# Shaping a minibinder against an adhesin GIN domain

A helical methionine, flanked by greasy side chains and a nearby acidic loop, marks this site on the auto-transporter adhesin head GIN domain-containing protein from Xanthobacteraceae.

Target sequence: MTASKLVVAAILVPLLGTAASAQWITRSQGGAFDDGAMHIALTAKGRYGLGLRCQPGEIKIVFMTPEKVDDSGTISIMNAAGPKLRLRVDKGEILELDATVDDVEEKLLVVADGDLDLFKKIRDAKSSVSTVVTVLGQNFHETTFNARGGGKAITKLIKDCDLE

Starting 79-residue minibinder: SEKEKEEFLKKLKNYSPIFQMSVIAAMGLGMDFKAFMKDVKELKEKGGSLEEFKEVYKKYFAAANLSEEDLENLYNLLV

The two are predicted to dock like this:
Amino acid sequence: MTASKLVVAAILVPLLGTAASAQWITRSQGGAFDDGAMHIALTAKGRYGLGLRCQPGEIKIVFMTPEKVDDSGTISIMNAAGPKLRLRVDKGEILELDATVDDVEEKLLVVADGDLDLFKKIRDAKSSVSTVVTVLGQNFHETTFNARGGGKAITKLIKDCDLE
Amino acid sequence: SEKEKEEFLKKLKNYSPIFQMSVIAAMGLGMDFKAFMKDVKELKEKGGSLEEFKEVYKKYFAAANLSEEDLENLYNLLV
């Protein structure tokens, strides 16, 4: 967990800025001698981030928000309530994933389990991927990310993680 | 009542997303929202203090420890 948060911070936080949407890119953590390398395909919209992350035994969707969180009690309460991450590729079906929340660099991070099929749906997006975090039926931080570069980035991610 | 829940959620919309999420999550973890709101109404009618409100909150939401700032914001919202 701590190592995963540091990698998210090191990769997603620099990508987040005051500017408009970023194209999808890939990043990796771990060298030639680290069989447990972590790979992520990620994009940004303003101060929001969306990442598809994999490493041995772990496939995650990560949604970073600019919401400042400076209290661990808040994280604990929200996790006990069972938050959801909802996603929509283009105008397709709305997918609802069980999620947990955490913080990175004092910003609210939303994490859900992913799988290859979900990665493929996002890879094949034509225009957009929209996300929202849901707490007991109430939606927060709805964000729409551009699909530009996602096909290439996520194809590389799938290959690098040996998911097929 | 459902009307009370709707009015409560409406008032929450004036606050930061993190406060709204925290309070909504806490309410989902608590015991008997109706009884909580009854005690809060009684506290409001007598002009109860923040410290008295914290005791009412703990009675219903012992497992949902809001920060001091969030408790004060909730007090100002409800009392």

All structures and effects here come from comparing computed models of the complex, not from measurements.

The binder's second helix supplies most of the starting interface. Its I18, M21 and A25 surround that methionine, target M78, while its I24 rests against target V135, L136, Q138 and F140. Each step makes replacements in the baseline, the best binder so far.

## Step 1: A25D/L29I/N65I

A25D/L29I/N65I yields a predicted looser binder. In the baseline, binder A25 lies against target I77 and M78, L29 meets target I77 and A80, and loop residue N65 grazes I77. The variant cannot be placed reliably. Burying aspartate among nonpolar groups is a plausible cost, though it is not tested alone.

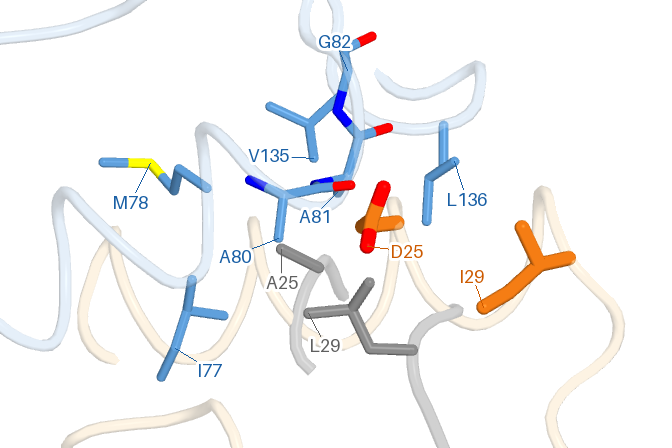
A25D and L29I are laid onto the earlier pose near target I77, M78 and A80, with old side chains gray, new ones orange and target residues blue. The close-ups each come from a single predicted structure, whose polar contacts are dashed; the text goes by what most predictions agree on, which may be fewer bonds.

## Step 2: M21V/S22P/S67L

Under M21V/S22P/S67L, predicted affinity goes down. Binder M21 ordinarily reaches target M78, L108, V135 and F140, whereas both serines only skim the surface. No dependable complex emerges. Valine may be too short for that cluster, and proline may distort the second helix.

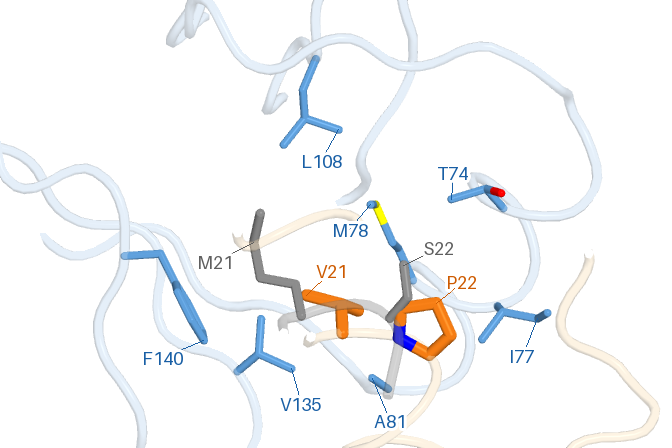
M21V and S22P appear with target T74, M78, L108, V135 and F140.

## Step 3: Q20V/A25Y/D70S

Per the model, Q20V/A25Y/D70S probably impairs recognition. Beforehand, binder Q20 leans on target F140, and the binder's D70 brushes target T74. The new arrangement is uncertain, but tyrosine may overfill the space alanine occupies beside target I77 and M78.

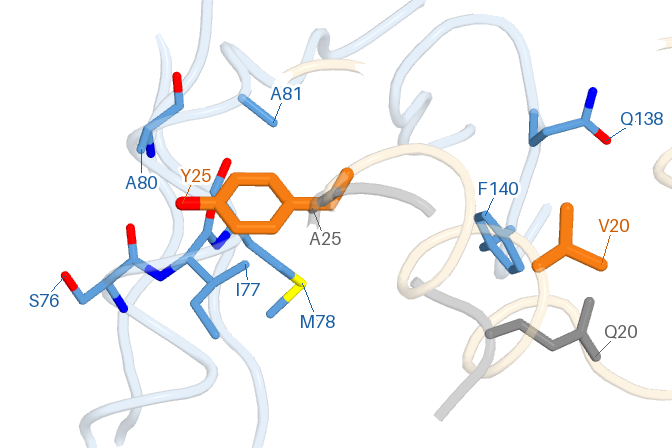
A25Y and Q20V are overlaid on the earlier pose near target I77, M78 and F140.

## Step 4: Q20E/A64V

Q20E/A64V is predicted to weaken binding. It puts a charge beside target F140 and enlarges a loop alanine that touches target I77. Either could be unfavorable, but without a trustworthy pose the cause stays open. The starting design remains the baseline.

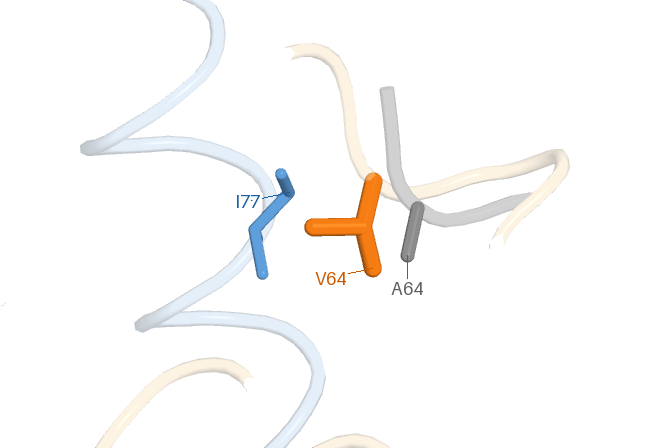
A64V is superimposed on the earlier pose beside target I77.

## Step 5: S22T

As far as modelled binding goes, S22T is beneficial. Serine in the second helix only grazes target T74 and I77. Threonine settles against T74, and binder M21 gains contact with target V133. This lone replacement earns the credit, probably because its extra methyl group fills a gap while the hydroxyl is kept. It carries forward.

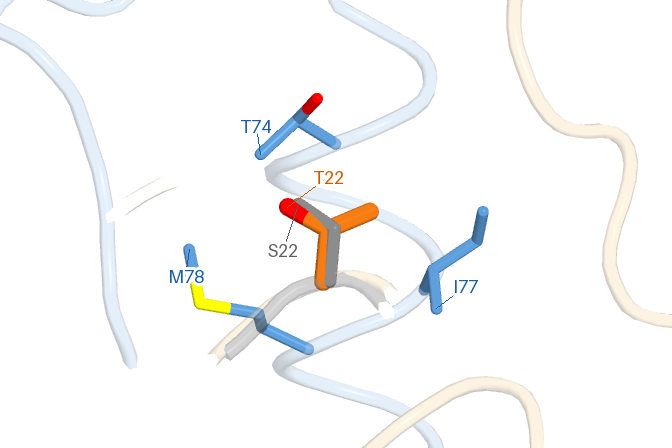
S22T is shown with target T74, I77 and M78.

## Step 6: I18R/K34E/A62P

After I18R/K34E/A62P, the binder is expected to bind tighter. Binder R18 keeps isoleucine's contact and backbone hydrogen bond with target E67, but lies against target V69 instead of T74. Binder A25 loses target M78. Positive charge may suit the acidic loop, although no salt bridge appears. Binder positions 34 and 62 make no lasting contact before or after, yet could act through the fold. All three replacements are kept.

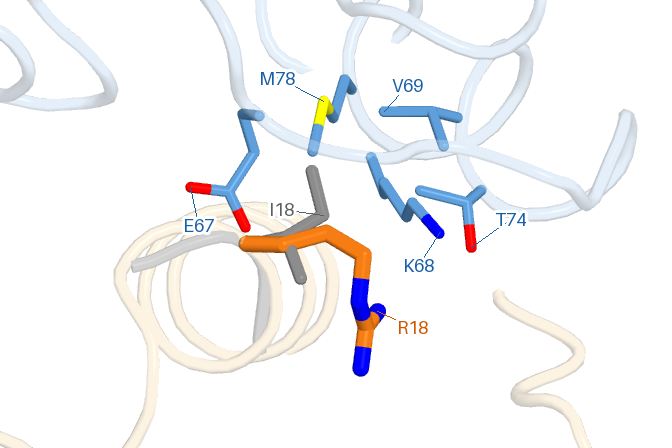
I18R appears beside target E67, V69, T74 and M78.

## Step 7: N14K/S67V

N14K/S67V yields a predicted tighter binder. Binder loop residue S67 has no steady partner in this baseline, whereas valine rests against target D71. Position 14, in the first helix, stays out of contact. The added loop contact may explain the gain, and both replacements join the baseline.

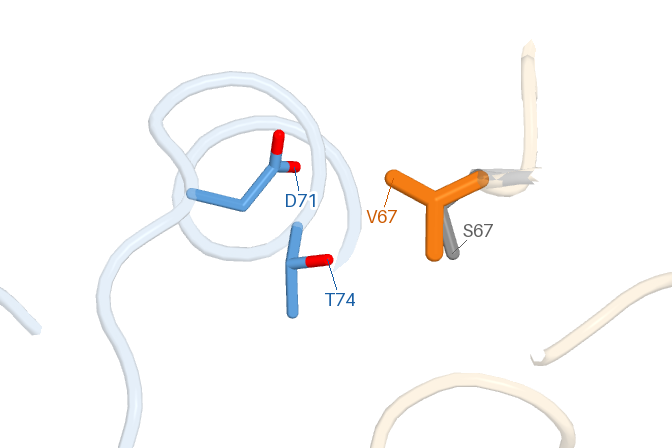
S67V is drawn with target D71 and T74.

## Step 8: R18I/T22S/F53H

Under R18I/T22S/F53H, computed affinity drops sharply, leaving no credible pose. Two replacements revert the binder residues facing target E67, V69 and T74. The third puts a more polar ring in the fourth helix, where F53 has no steady target contact, and might unsettle the fold.

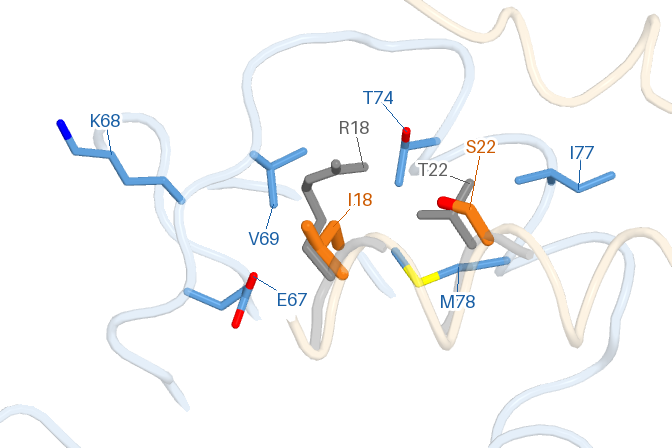
R18I and T22S appear with target E67, V69, T74 and I77.

## Step 9: M31V/Y60H/V67K

Per the model, M31V/Y60H/V67K probably enhances recognition. Where valine simply touches target D71, binder K67 forms salt bridges with target D70 and D71. Target I77 gains binder T22 and loses binder L29, while binder positions 31 and 60 remain off the interface. Charge pairing is the likeliest explanation, though it is not isolated. All three replacements carry forward.

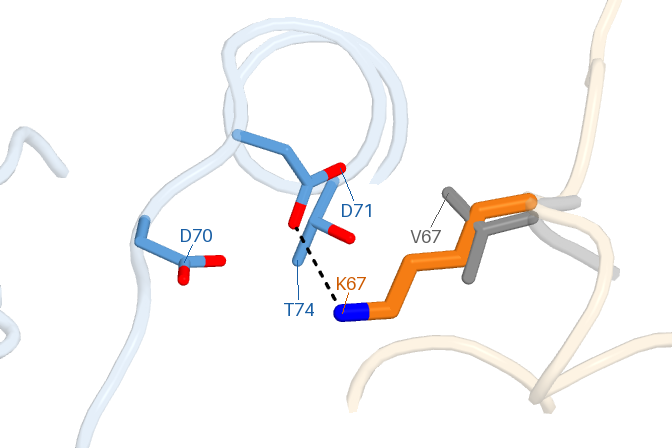
V67K is shown beside target D70, D71 and T74.

## Step 10: G28A/L66I/K67R

G28A/L66I/K67R greatly weakens predicted binding. Arginine retains the salt bridges, and binder positions 28 and 66 still only brush target L136 and I77, respectively. Elsewhere, binder T22 loses target T74 and I77, and binder I24 loses target F140, although binder K13 gains a hydrogen bond to target Q138. The second helix may be seated less snugly.

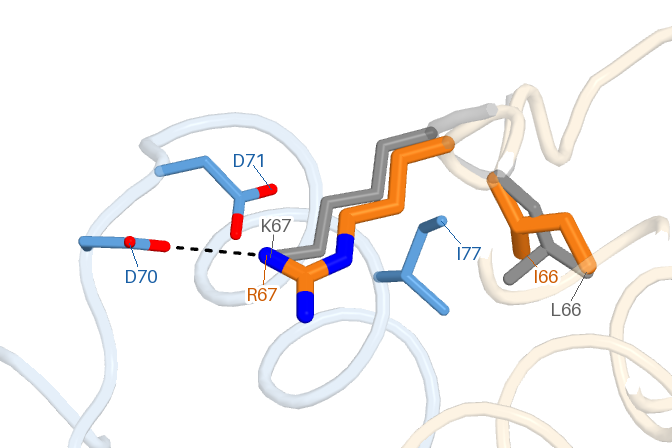
K67R and L66I appear with target D70, D71 and I77.

## Step 11: I24N/N65Q/K67R

For modelled binding, I24N/N65Q/K67R is strongly detrimental. Binder N24 hydrogen-bonds to the backbone of target V135 and still meets Q138, but gives up L136 and F140. Binder M21 loses target V135, and R67 now only grazes the target aspartates. Binder position 65 still skims target I77. New hydrogen bonds, including one from binder R18 to target T74, apparently cannot repay the lost nonpolar contacts and salt bridges.

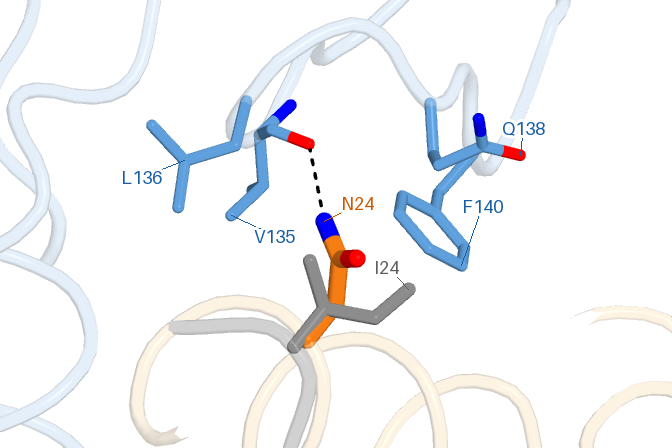
I24N is drawn among target V135, L136, Q138 and F140.

## Step 12: R18I/K67T

After R18I/K67T, the binder is expected to bind more loosely. Isoleucine keeps the backbone hydrogen bond and adds target T74 and M78. Binder M21 and A25 gain target V133 and M78, respectively, while binder T22 loses target I77. The new threonine touches target D71 without salt bridges. Removing two positive charges near the acidic loop may outweigh the extra packing.

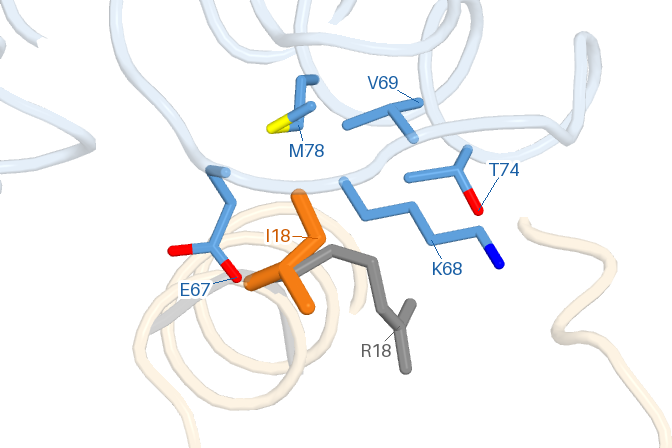
R18I is shown with target E67, V69, T74 and M78.

## Step 13: T22K/L29I/D70E

T22K/L29I/D70E yields a far looser binder in the prediction, with no reliable placement. Lysine may be too long and charged for threonine's spot against target T74 and I77. The other replacements reshape the contact with target A80 and lengthen a binder acid near target T74, so they may contribute.

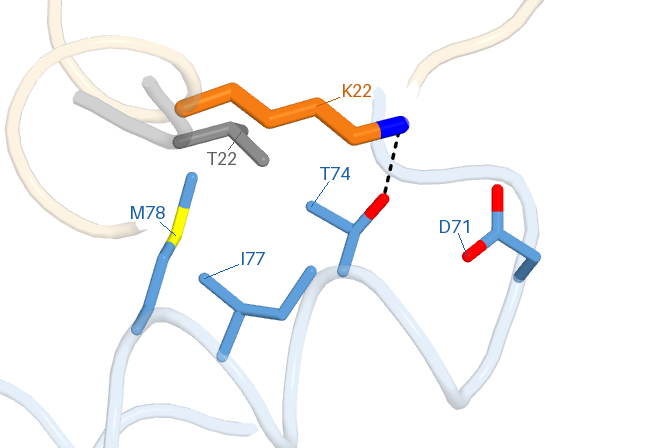
T22K appears near target D71, T74, I77 and M78.

## Step 14: M21R/A26I/L29M

Under M21R/A26I/L29M, predicted affinity falls steeply, and the new contacts cannot be assigned. Arginine would bring charge into the nonpolar cluster of target M78, L108, V135 and F140, a likely penalty. Added bulk near target I77 and a more flexible side chain at target A80 may also matter.

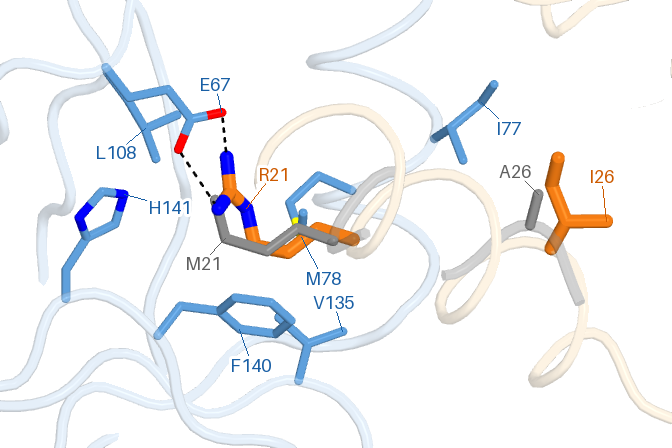
M21R and A26I are drawn with target I77, M78, L108, V135 and F140.

## Step 15: A25Y/L29Y/L66V

Per the model, A25Y/L29Y/L66V probably impairs recognition severely. Baseline A25 and L29 meet target I77 and A80, respectively, while binder L66 lightly touches I77. The variant finds no convincing pose, perhaps because two aromatic rings crowd the target helix.

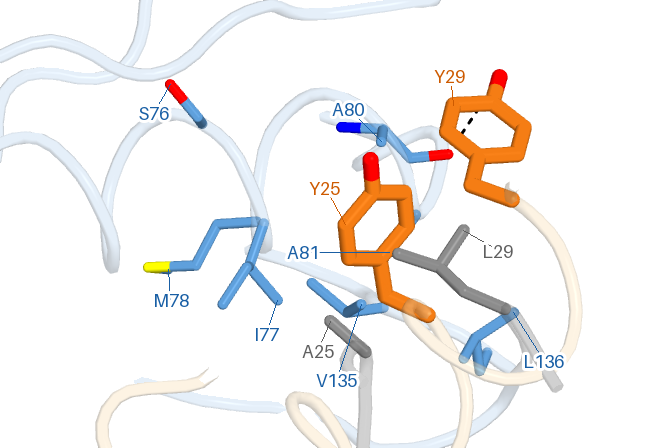
A25Y and L29Y appear beside target I77, M78, A80 and A81.

## What this target wants

The best design comes from step 9 and is predicted to bind far better than the start. It carries N14K/I18R/S22T/M31V/K34E/Y60H/A62P/S67K.

Final sequence: SEKEKEEFLKKLKKYSPRFQMTVIAAMGLGVDFEAFMKDVKELKEKGGSLEEFKEVYKKHFPAANLKEEDLENLYNLLV

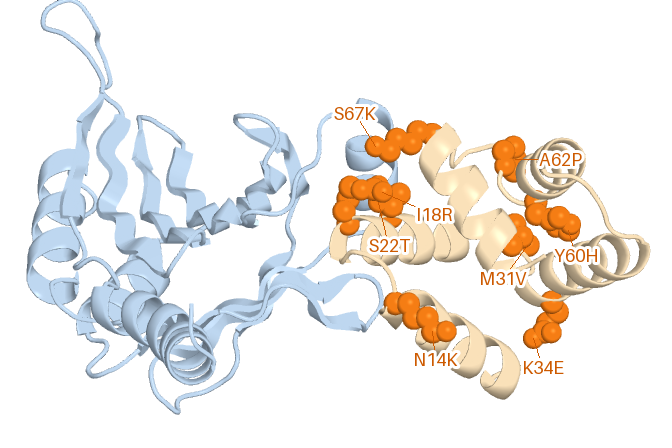
The final complex shows the target in pale blue, the binder in pale orange and side chains that differ from the start as orange spheres.

The predictions favor a binder helix with a nonpolar center: M21 reaching target M78, L108, V135 and F140, and I24 covering target V135, L136, Q138 and F140. Beside them, binder P17 meets target E67 and H141, and uncharged Q20 meets target F140. Along the target helix, they favor the binder's compact T22, small A25 and aliphatic L29. At the acidic loop they favor positive residues, with binder R18 beside target E67 and binder K67 pairing with target D70 and D71.

They disfavor designs with charge at binder positions 20, 21, 22 or 25, a shortened side chain at 21, proline at 22, a polar residue at 24, or aromatic bulk at 25 and 29. Both designs with arginine at 67 also fare poorly. Only S22T is tested alone, so the other preferences are inferences from combined replacements.